Designing a minibinder against ribosomal protein bL21

The target was large ribosomal subunit protein bL21: MYAVLQSGGKQHRVSEGQTVRLEKLDIATGETVEFDQVMMIANGDDIQIGGPFVTGGKITAEVVAHGRGDKVMIVKFRRRKYFRKHQGHRQWFTDVKITGIGA

The starting design was a 65-residue minibinder: SDDIEEEFLETYKTIIITIAENIQGGKPGEEGEITVEEALKNPKVKKKAKKVYKEMRKKYKEAQQ

Here is the predicted structure of the unmutated complex.
């Protein structure tokens, strides 16, 4: 069973039992999260389409971990006049394990 | 509006790719992402894509009312 959910302004293709890395969620590790921004649910040939979200669509997941992405290489810009320091040199993420997909 | 149309097209492309992976037995996010163009070469995917497009257009139009 597969679905497309929206989180952090991004669309994620997910299946049951999959661990997915999302933009940070403010939910403690080990807790369950429910996503209602489900754009599509596929169960074999049975495909439910949202406009943009599937009515009654729900994806349940368990928060597995939080972290920061690996350091992005930042070279050649340390002395530029127009360079503005960006705090986004590493992105915070939340890993969740998909436990259920349904409508 | 232009933002809604952009979201529509992005969502549609993602859905087509997801359908193609399901038909081919692929795993989401695994080995090499296929393009929409590659996905639509499969006649089964193309048939479903047409049905999805019509349904999405209907639902998005209703949501804008």
């Amino acid at each position: 069973m597969y679905a497309v959910l929206q989180s952090g302004g991004k669309q994620h293709r997910v299946s049951e039992g999959q661990t997915v890395r999302l933009e940070k969620l403010d939910i403690a590790t080990g807790e369950t999260v429910e996503f209602d921004q489900v754009m599509m649910i596929a169960n074999g040939d049975d495909i439910q389409i949202g406009g943009p979200f599937v009515t009654g669509g729900k994806i349940t997941a368990e928060v597995v971990a939080h972290g920061r992405g690996d350091k992005v290489m930042i070279v050649k810009f340390r002395r530029r006049k127009y360079f503005r320091k960006h705090q986004g040199h590493r992105q915070w993420f939340t890993d969740v394990k998909i436990t259920g997909i349904g409508a | 509006s232009d933002d809604i149309e952009e979201e529509f097209l992005e969502t549609y492309k993602t859905i087509i790719i997801t359908i193609a992976e399901n038909i081919q037995g692929g795993k989401p996010g695994e080995e090499g992402e296929i393009t929409v163009e590659e996905a639509l070469k499969n006649p089964k995917v193309k048939k479903k894509a047409k049905k999805v497009y019509k349904e999405m257009r209907k639902k998005y139009k209703e949501a804008q009312q």

Every structure and binding outcome here was computed, and none was measured in an experiment.

The first candidate changed the binder's Lys27 to Glu, at a loop position with no consistent target contact. With this substitution, predicted binding stayed put. Glu27 found no partner either, which probably made the charge reversal unimportant, although the binder's Pro28 lost contact with the target's Arg13. The starting design remained the running best.

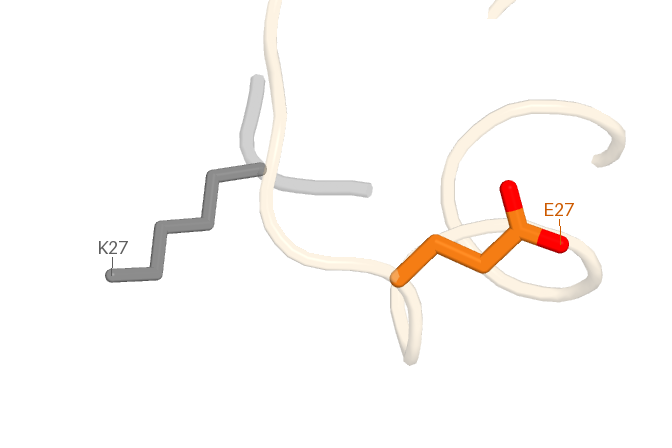
Lys27 to Glu, with the old binder overlaid on the new pose; old side chains are gray, new ones orange and target residues blue, though none is near enough to draw here. Here and below, any dashes link polar atoms that lie close in one sampled model; the description keeps to bonds found in a majority of the models.

The next candidate combined Ile17 to Ala and Met56 to Leu. In the binder's first helix, Ile17 had grazed the target's Arg13; in its third, Met56 had rested against the target's Ile49. Our calculations indicated that the pair strongly disfavored complex formation. No reliable pose emerged, so the contacts could not explain the loss, and both substitutions were dropped.

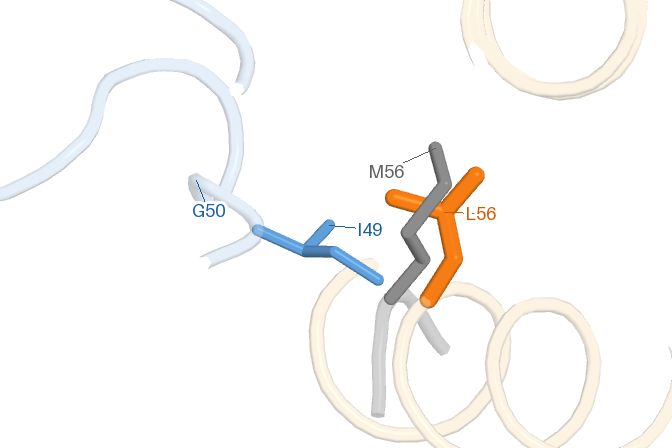
Met56 to Leu, with target residues Ile49 and Gly50.

Met56 to Leu was then paired with Pro28 to Val, replacing the loop proline that lay against the target's Arg13. This binder was a weaker predicted hit than the running best and was set aside. Again the pose was uncertain. Branched leucine may fit beside the target's Ile49 less well than flexible methionine, but it was never tested alone.

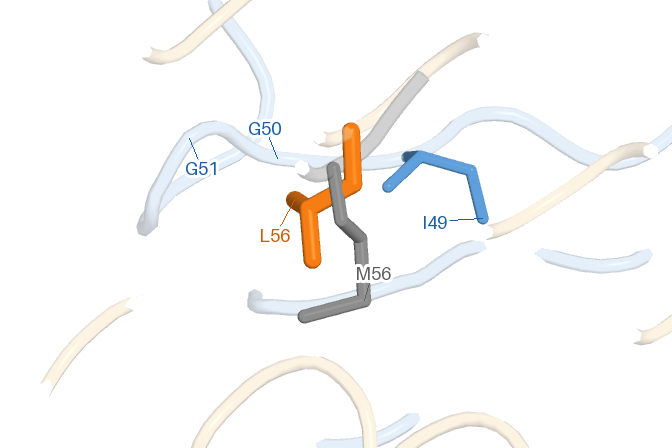
Met56 to Leu, with target residues Ile49, Gly50 and Gly51.

Another candidate took Pro28 to Thr and Lys59 to Ser. Pro28 had touched the target's Arg13, while Lys59, in the third helix, had packed against the target's Ile49 and hydrogen-bonded to its backbone. Predicted binding went down, and neither was kept. Thr28 made no lasting contact, and Ser59 only brushed target residues Ile49 to Gly51. Losing either proline's rigidity or lysine's reach could have been responsible.

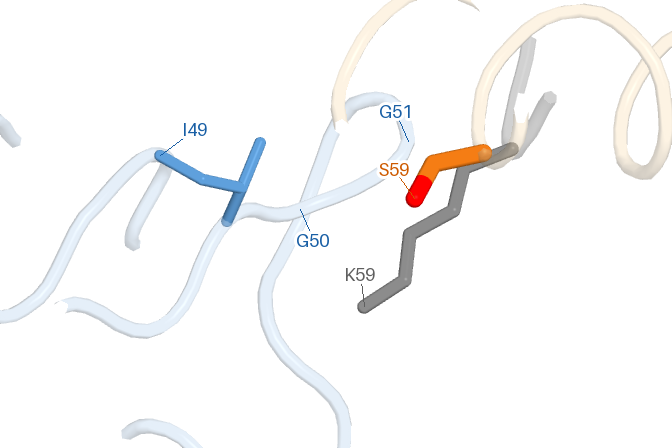
Lys59 to Ser, with target residues Ile49, Gly50 and Gly51.

In the first helix, Glu10 to Tyr came with Thr11 to Gly. Glu10 had skimmed the target's Gln11, whereas Thr11 had hydrogen-bonded to it and touched the target's Met39. The calculations indicated that this pair disfavored the complex, and it was discarded. The pose was unreliable, but glycine removes threonine's hydroxyl and tends to loosen helices, so it may have contributed.

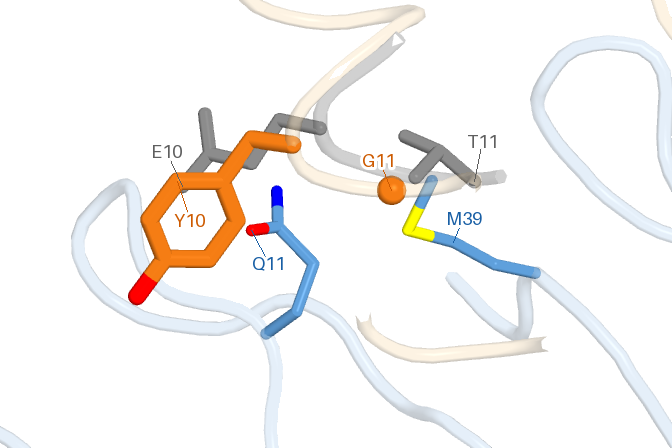
Thr11 to Gly and Glu10 to Tyr, with target residues Gln11 and Met39.

Glu33 to Ile replaced a binder loop residue that formed a salt bridge with the target's Arg13. The result was a predicted hit comparable to the running best, which stayed in place. Ile33 did not engage the target, suggesting that this bridge was dispensable, perhaps because the binder's Glu21 also paired with that arginine.

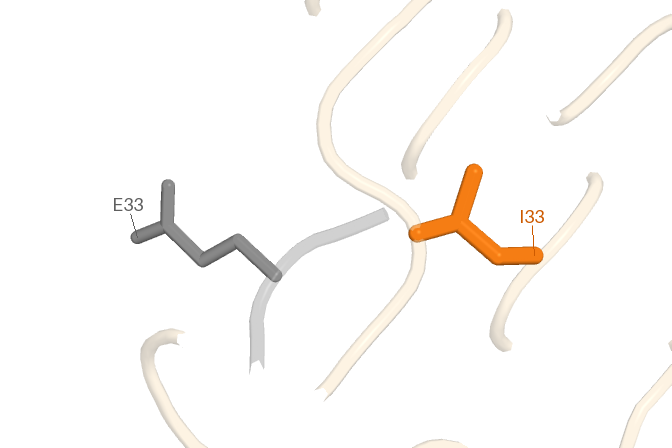
Glu33 to Ile, with the old binder overlaid on the new pose and no target residue close enough to draw.

Ile17 to Val and Glu21 to Asp shortened two side chains facing the target's Arg13, the former grazing it and the latter forming a salt bridge. Modelled binding held about level, and the pair was not adopted. Val17 still grazed the arginine and Asp21 kept the bridge, so a shorter acid apparently sufficed. The binder's Thr11 and Thr14 lost their hydrogen bonds to the target's Gln11 at no evident net cost.

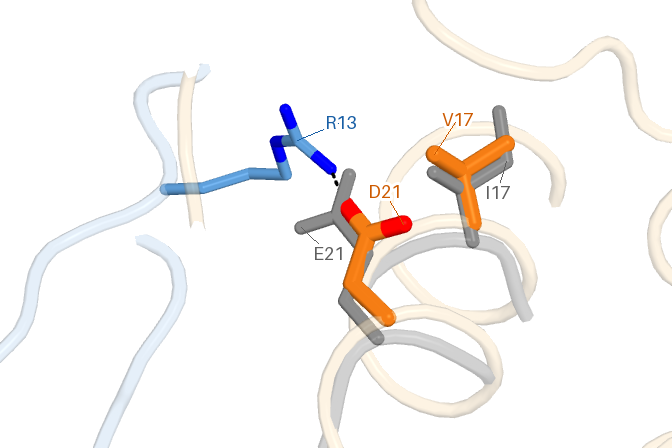
Glu21 to Asp and Ile17 to Val, with the target's Arg13.

Glu55 to His altered a third-helix residue lying against the target's Ile49. By our calculations it disfavored complex formation, so Glu55 stayed. His55 still touched Ile49. Elsewhere, the binder gained hydrogen bonds to the target's Gly44 and Tyr2, while its Thr14 lost the bond to the target's Gln11. These mixed changes offered no clear explanation.

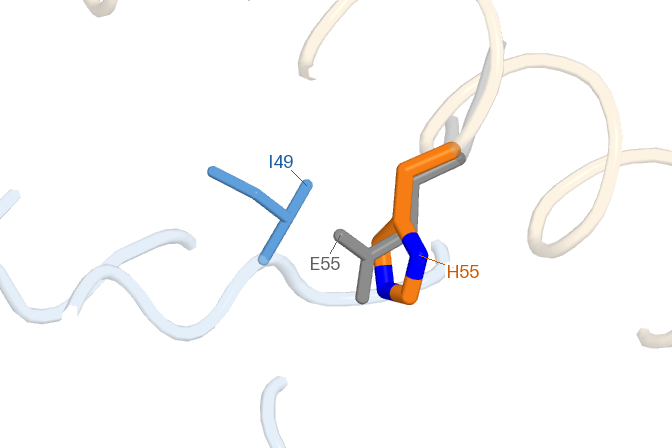
Glu55 to His, with the target's Ile49.

Lys48 to Phe and Tyr60 to Trp came together in the third helix. Lys48 had formed a salt bridge with the target's Asp45, and Tyr60 had covered the target's Gly51 and Pro52. This binder was a stronger predicted hit and became the running best. Phe48 packed against the target's Asp45 and Ile47, while Trp60 kept the old contacts and hydrogen-bonded to the backbone of the target's Gly50. Added nonpolar contact and the indole's hydrogen bond could each have helped.

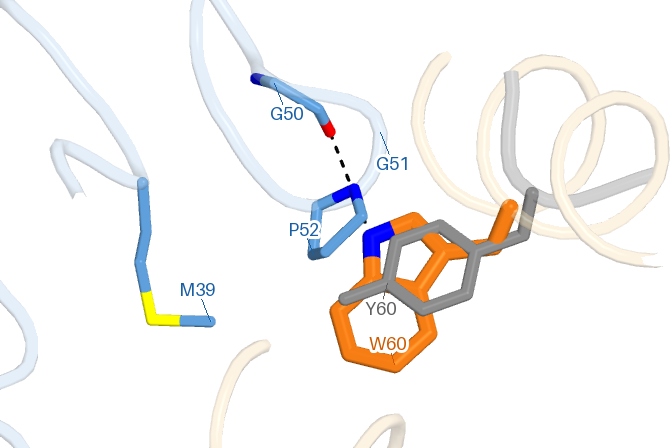
Tyr60 to Trp, with target residues Met39, Gly50, Gly51 and Pro52.

On that new background, Glu7 to Asp shortened a first-helix residue that hydrogen-bonded to the target's Gln6. Predicted binding hardly moved, and Glu7 was retained. Asp7 no longer reached the target, which suggested that this peripheral bond contributed little.

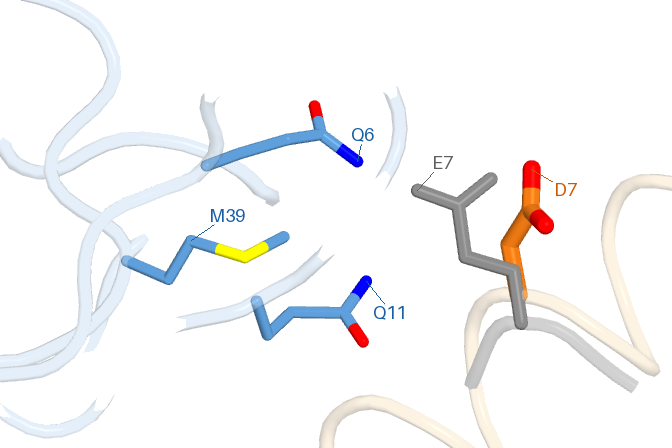
Glu7 to Asp, with target residues Gln6, Gln11 and Met39.

Glu55 to Asn was combined with Trp60 to Phe. Glu55 had touched the target's Ile49, and Trp60 had lain along target residues Gly50 to Pro52. The calculations indicated that the pair heavily disfavored the complex, and it was abandoned. No dependable pose was found. Phenylalanine cannot donate tryptophan's hydrogen bond, but the earlier histidine result suggested that position 55 was sensitive too.

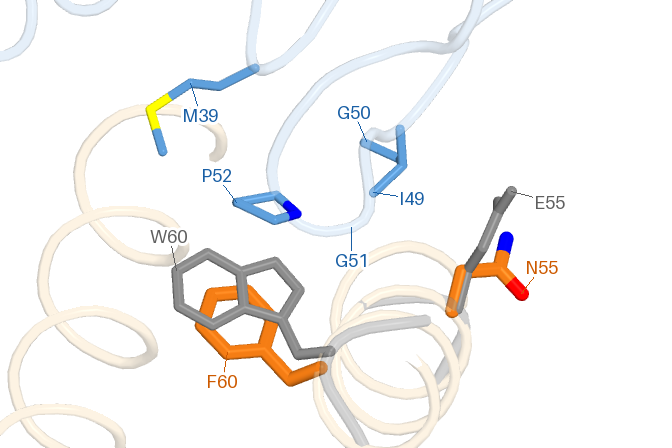
Trp60 to Phe and Glu55 to Asn, overlaid on the earlier design's pose, with target residues Met39, Ile49, Gly50, Gly51 and Pro52.

Gly26 to Leu added a side chain at a binder loop position without persistent target contact. This candidate was a much stronger predicted hit and became the running best. Leu26 hydrogen-bonded to the target's Tyr2 through its own backbone. The binder's Asn22 gained contact with the target's Ala42 and a hydrogen bond to the Gly44 backbone, and the binder's Ile17 settled against the target's Arg13 as Thr18 left it. Since leucine's side chain showed no packing of its own, it may have worked by restricting a flexible loop.

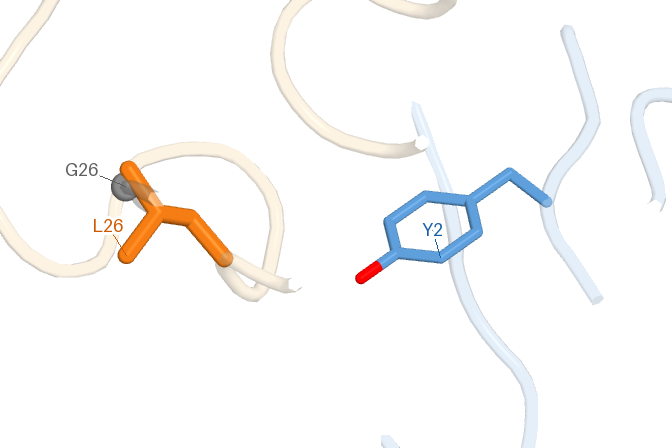
Gly26 to Leu, with the target's Tyr2.

Asn22 to Asp changed the first-helix residue that now touched the target's Tyr2 and Ala42 and bonded to its Gly44 backbone. Predicted binding fell sharply, so Asn22 stayed. Of those contacts, Asp22 kept only Tyr2, and the binder's Thr14 and Ile17 also lost packing. Aspartate resembles asparagine in shape but cannot donate a side-chain hydrogen bond, and its charge probably suited this site poorly.

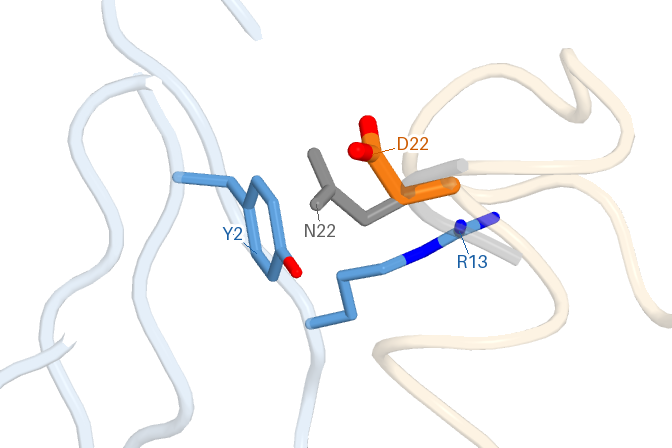
Asn22 to Asp, with the old binder overlaid on the new pose and target residues Tyr2 and Arg13.

Ile17 to Leu and Glu21 to Arg replaced two residues packed against the target's Arg13, with Glu21 also providing a salt bridge. Our calculations indicated that they strongly disfavored complex formation, and neither was kept. Leu17 made only glancing contact, and Arg21 put positive charge beside the target's arginine. Repulsion was a plausible cause, though not isolated, and the binder's hydrogen bonds to the target's Gly44 and Tyr2 also disappeared.

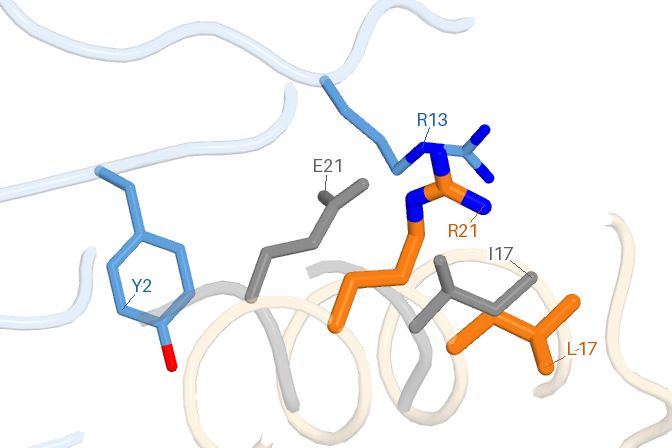
Glu21 to Arg and Ile17 to Leu, with target residues Tyr2 and Arg13.

Ile17 to His and Asn22 to His came next. Ile17 had packed against the target's Arg13, and Asn22 had spanned the target's Tyr2, Ala42 and Gly44. This binder was a far weaker predicted hit and was dropped. His17 lost steady contact, His22 retained only Tyr2, and the binder's Leu26 and Pro28 lost their hold on that tyrosine. The rigid rings may have fitted poorly, though their separate effects were unknown.

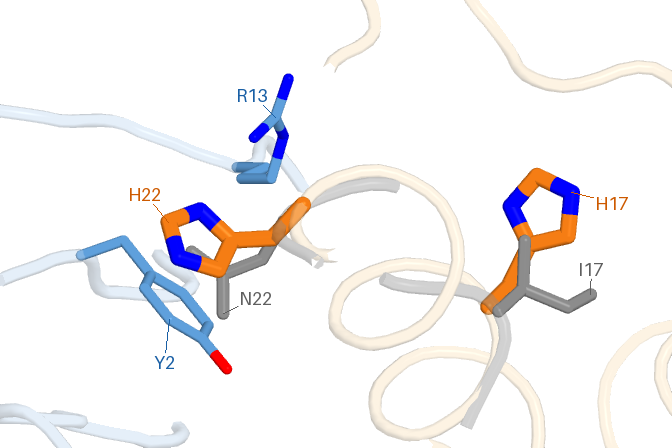
Asn22 to His and Ile17 to His, with the old binder overlaid on the new pose and target residues Tyr2 and Arg13.

Asn22 to Gln was paired with Lys27 to Glu. Asn22 had the same partners as before, while Lys27 now brushed the target's Tyr2, Ser15 and Gly17. Predicted binding went up, giving a new running best. Gln22 kept asparagine's contacts, including the hydrogen bond, and added packing against the target's Gly44. Glu27 met the target's Gln18, and the binder's Glu33 lost its salt bridge. The longer amide may have fitted better, but Glu27 had been neutral only on an earlier background, so the credit could not be assigned.

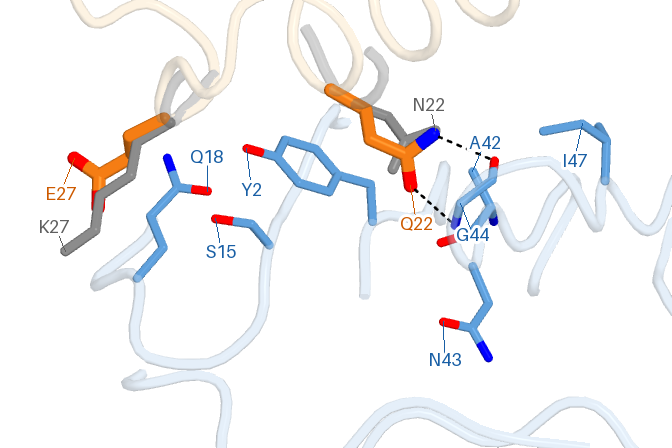
Asn22 to Gln and Lys27 to Glu, with target residues Tyr2, Ser15, Gln18, Ala42, Asn43, Gly44 and Ile47.

Met56 to Ile was tried with Ala63 to Tyr. Met56 had rested on the target's Ile49, and Ala63, near the third helix's end, had skimmed the target's Gly51. The calculations indicated that the pair greatly disfavored the complex, and it was not kept. Without a trustworthy pose, neither a poorly fitting branch at 56 nor crowding at 63 could be confirmed.

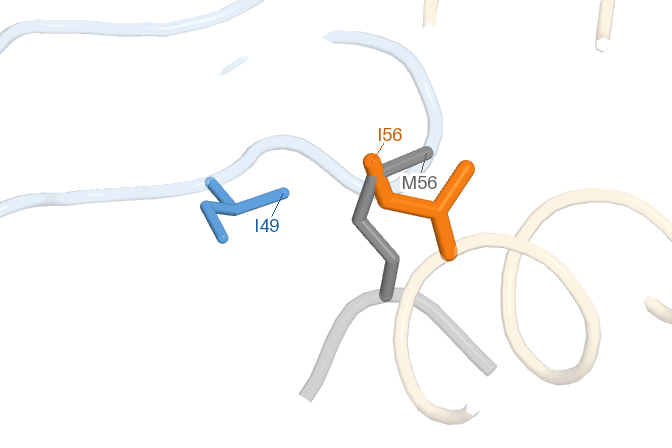
Met56 to Ile, with the target's Ile49.

The best design overall carried Asn22 to Gln, Gly26 to Leu, Lys27 to Glu, Lys48 to Phe and Tyr60 to Trp. It was predicted to bind far better than the start, with a confidently modelled interface.

Its sequence was: SDDIEEEFLETYKTIIITIAEQIQGLEPGEEGEITVEEALKNPKVKKFAKKVYKEMRKKWKEAQQ

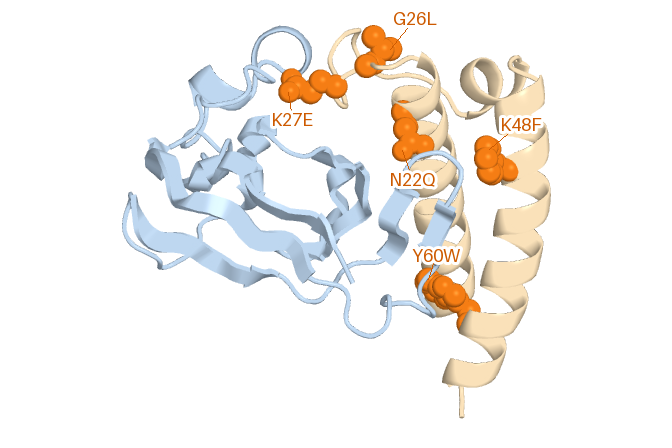
The final complex, with the target pale blue, the binder pale orange and the substituted side chains as orange spheres.

The predictions favored a first helix that laid Thr11, Thr14, Ile15, Thr18 and Ile19 across the target's strands, including Val4, Met39, Met40 and Ile47. They favored an acid at binder position 21 and Ile or Val at 17 facing the target's Arg13, and a neutral amide at 22 to reach the Gly44 backbone. In the binder's loop, Leu26 was preferred to glycine, with Pro28 resting near the target's Tyr2 and Gln18. In the third helix, they favored aromatic Phe48 and Trp60 together, with Val52, Glu55, Met56 and Lys59 around the target's Ile49.

The clearest substitutions to avoid, by these predictions, were Asp at binder position 22 and His at 55. Arg21, His22, Gly11, Ser59, Phe60, branched residues at 56 and replacements of Pro28 also merited caution, although each was tested only alongside another change.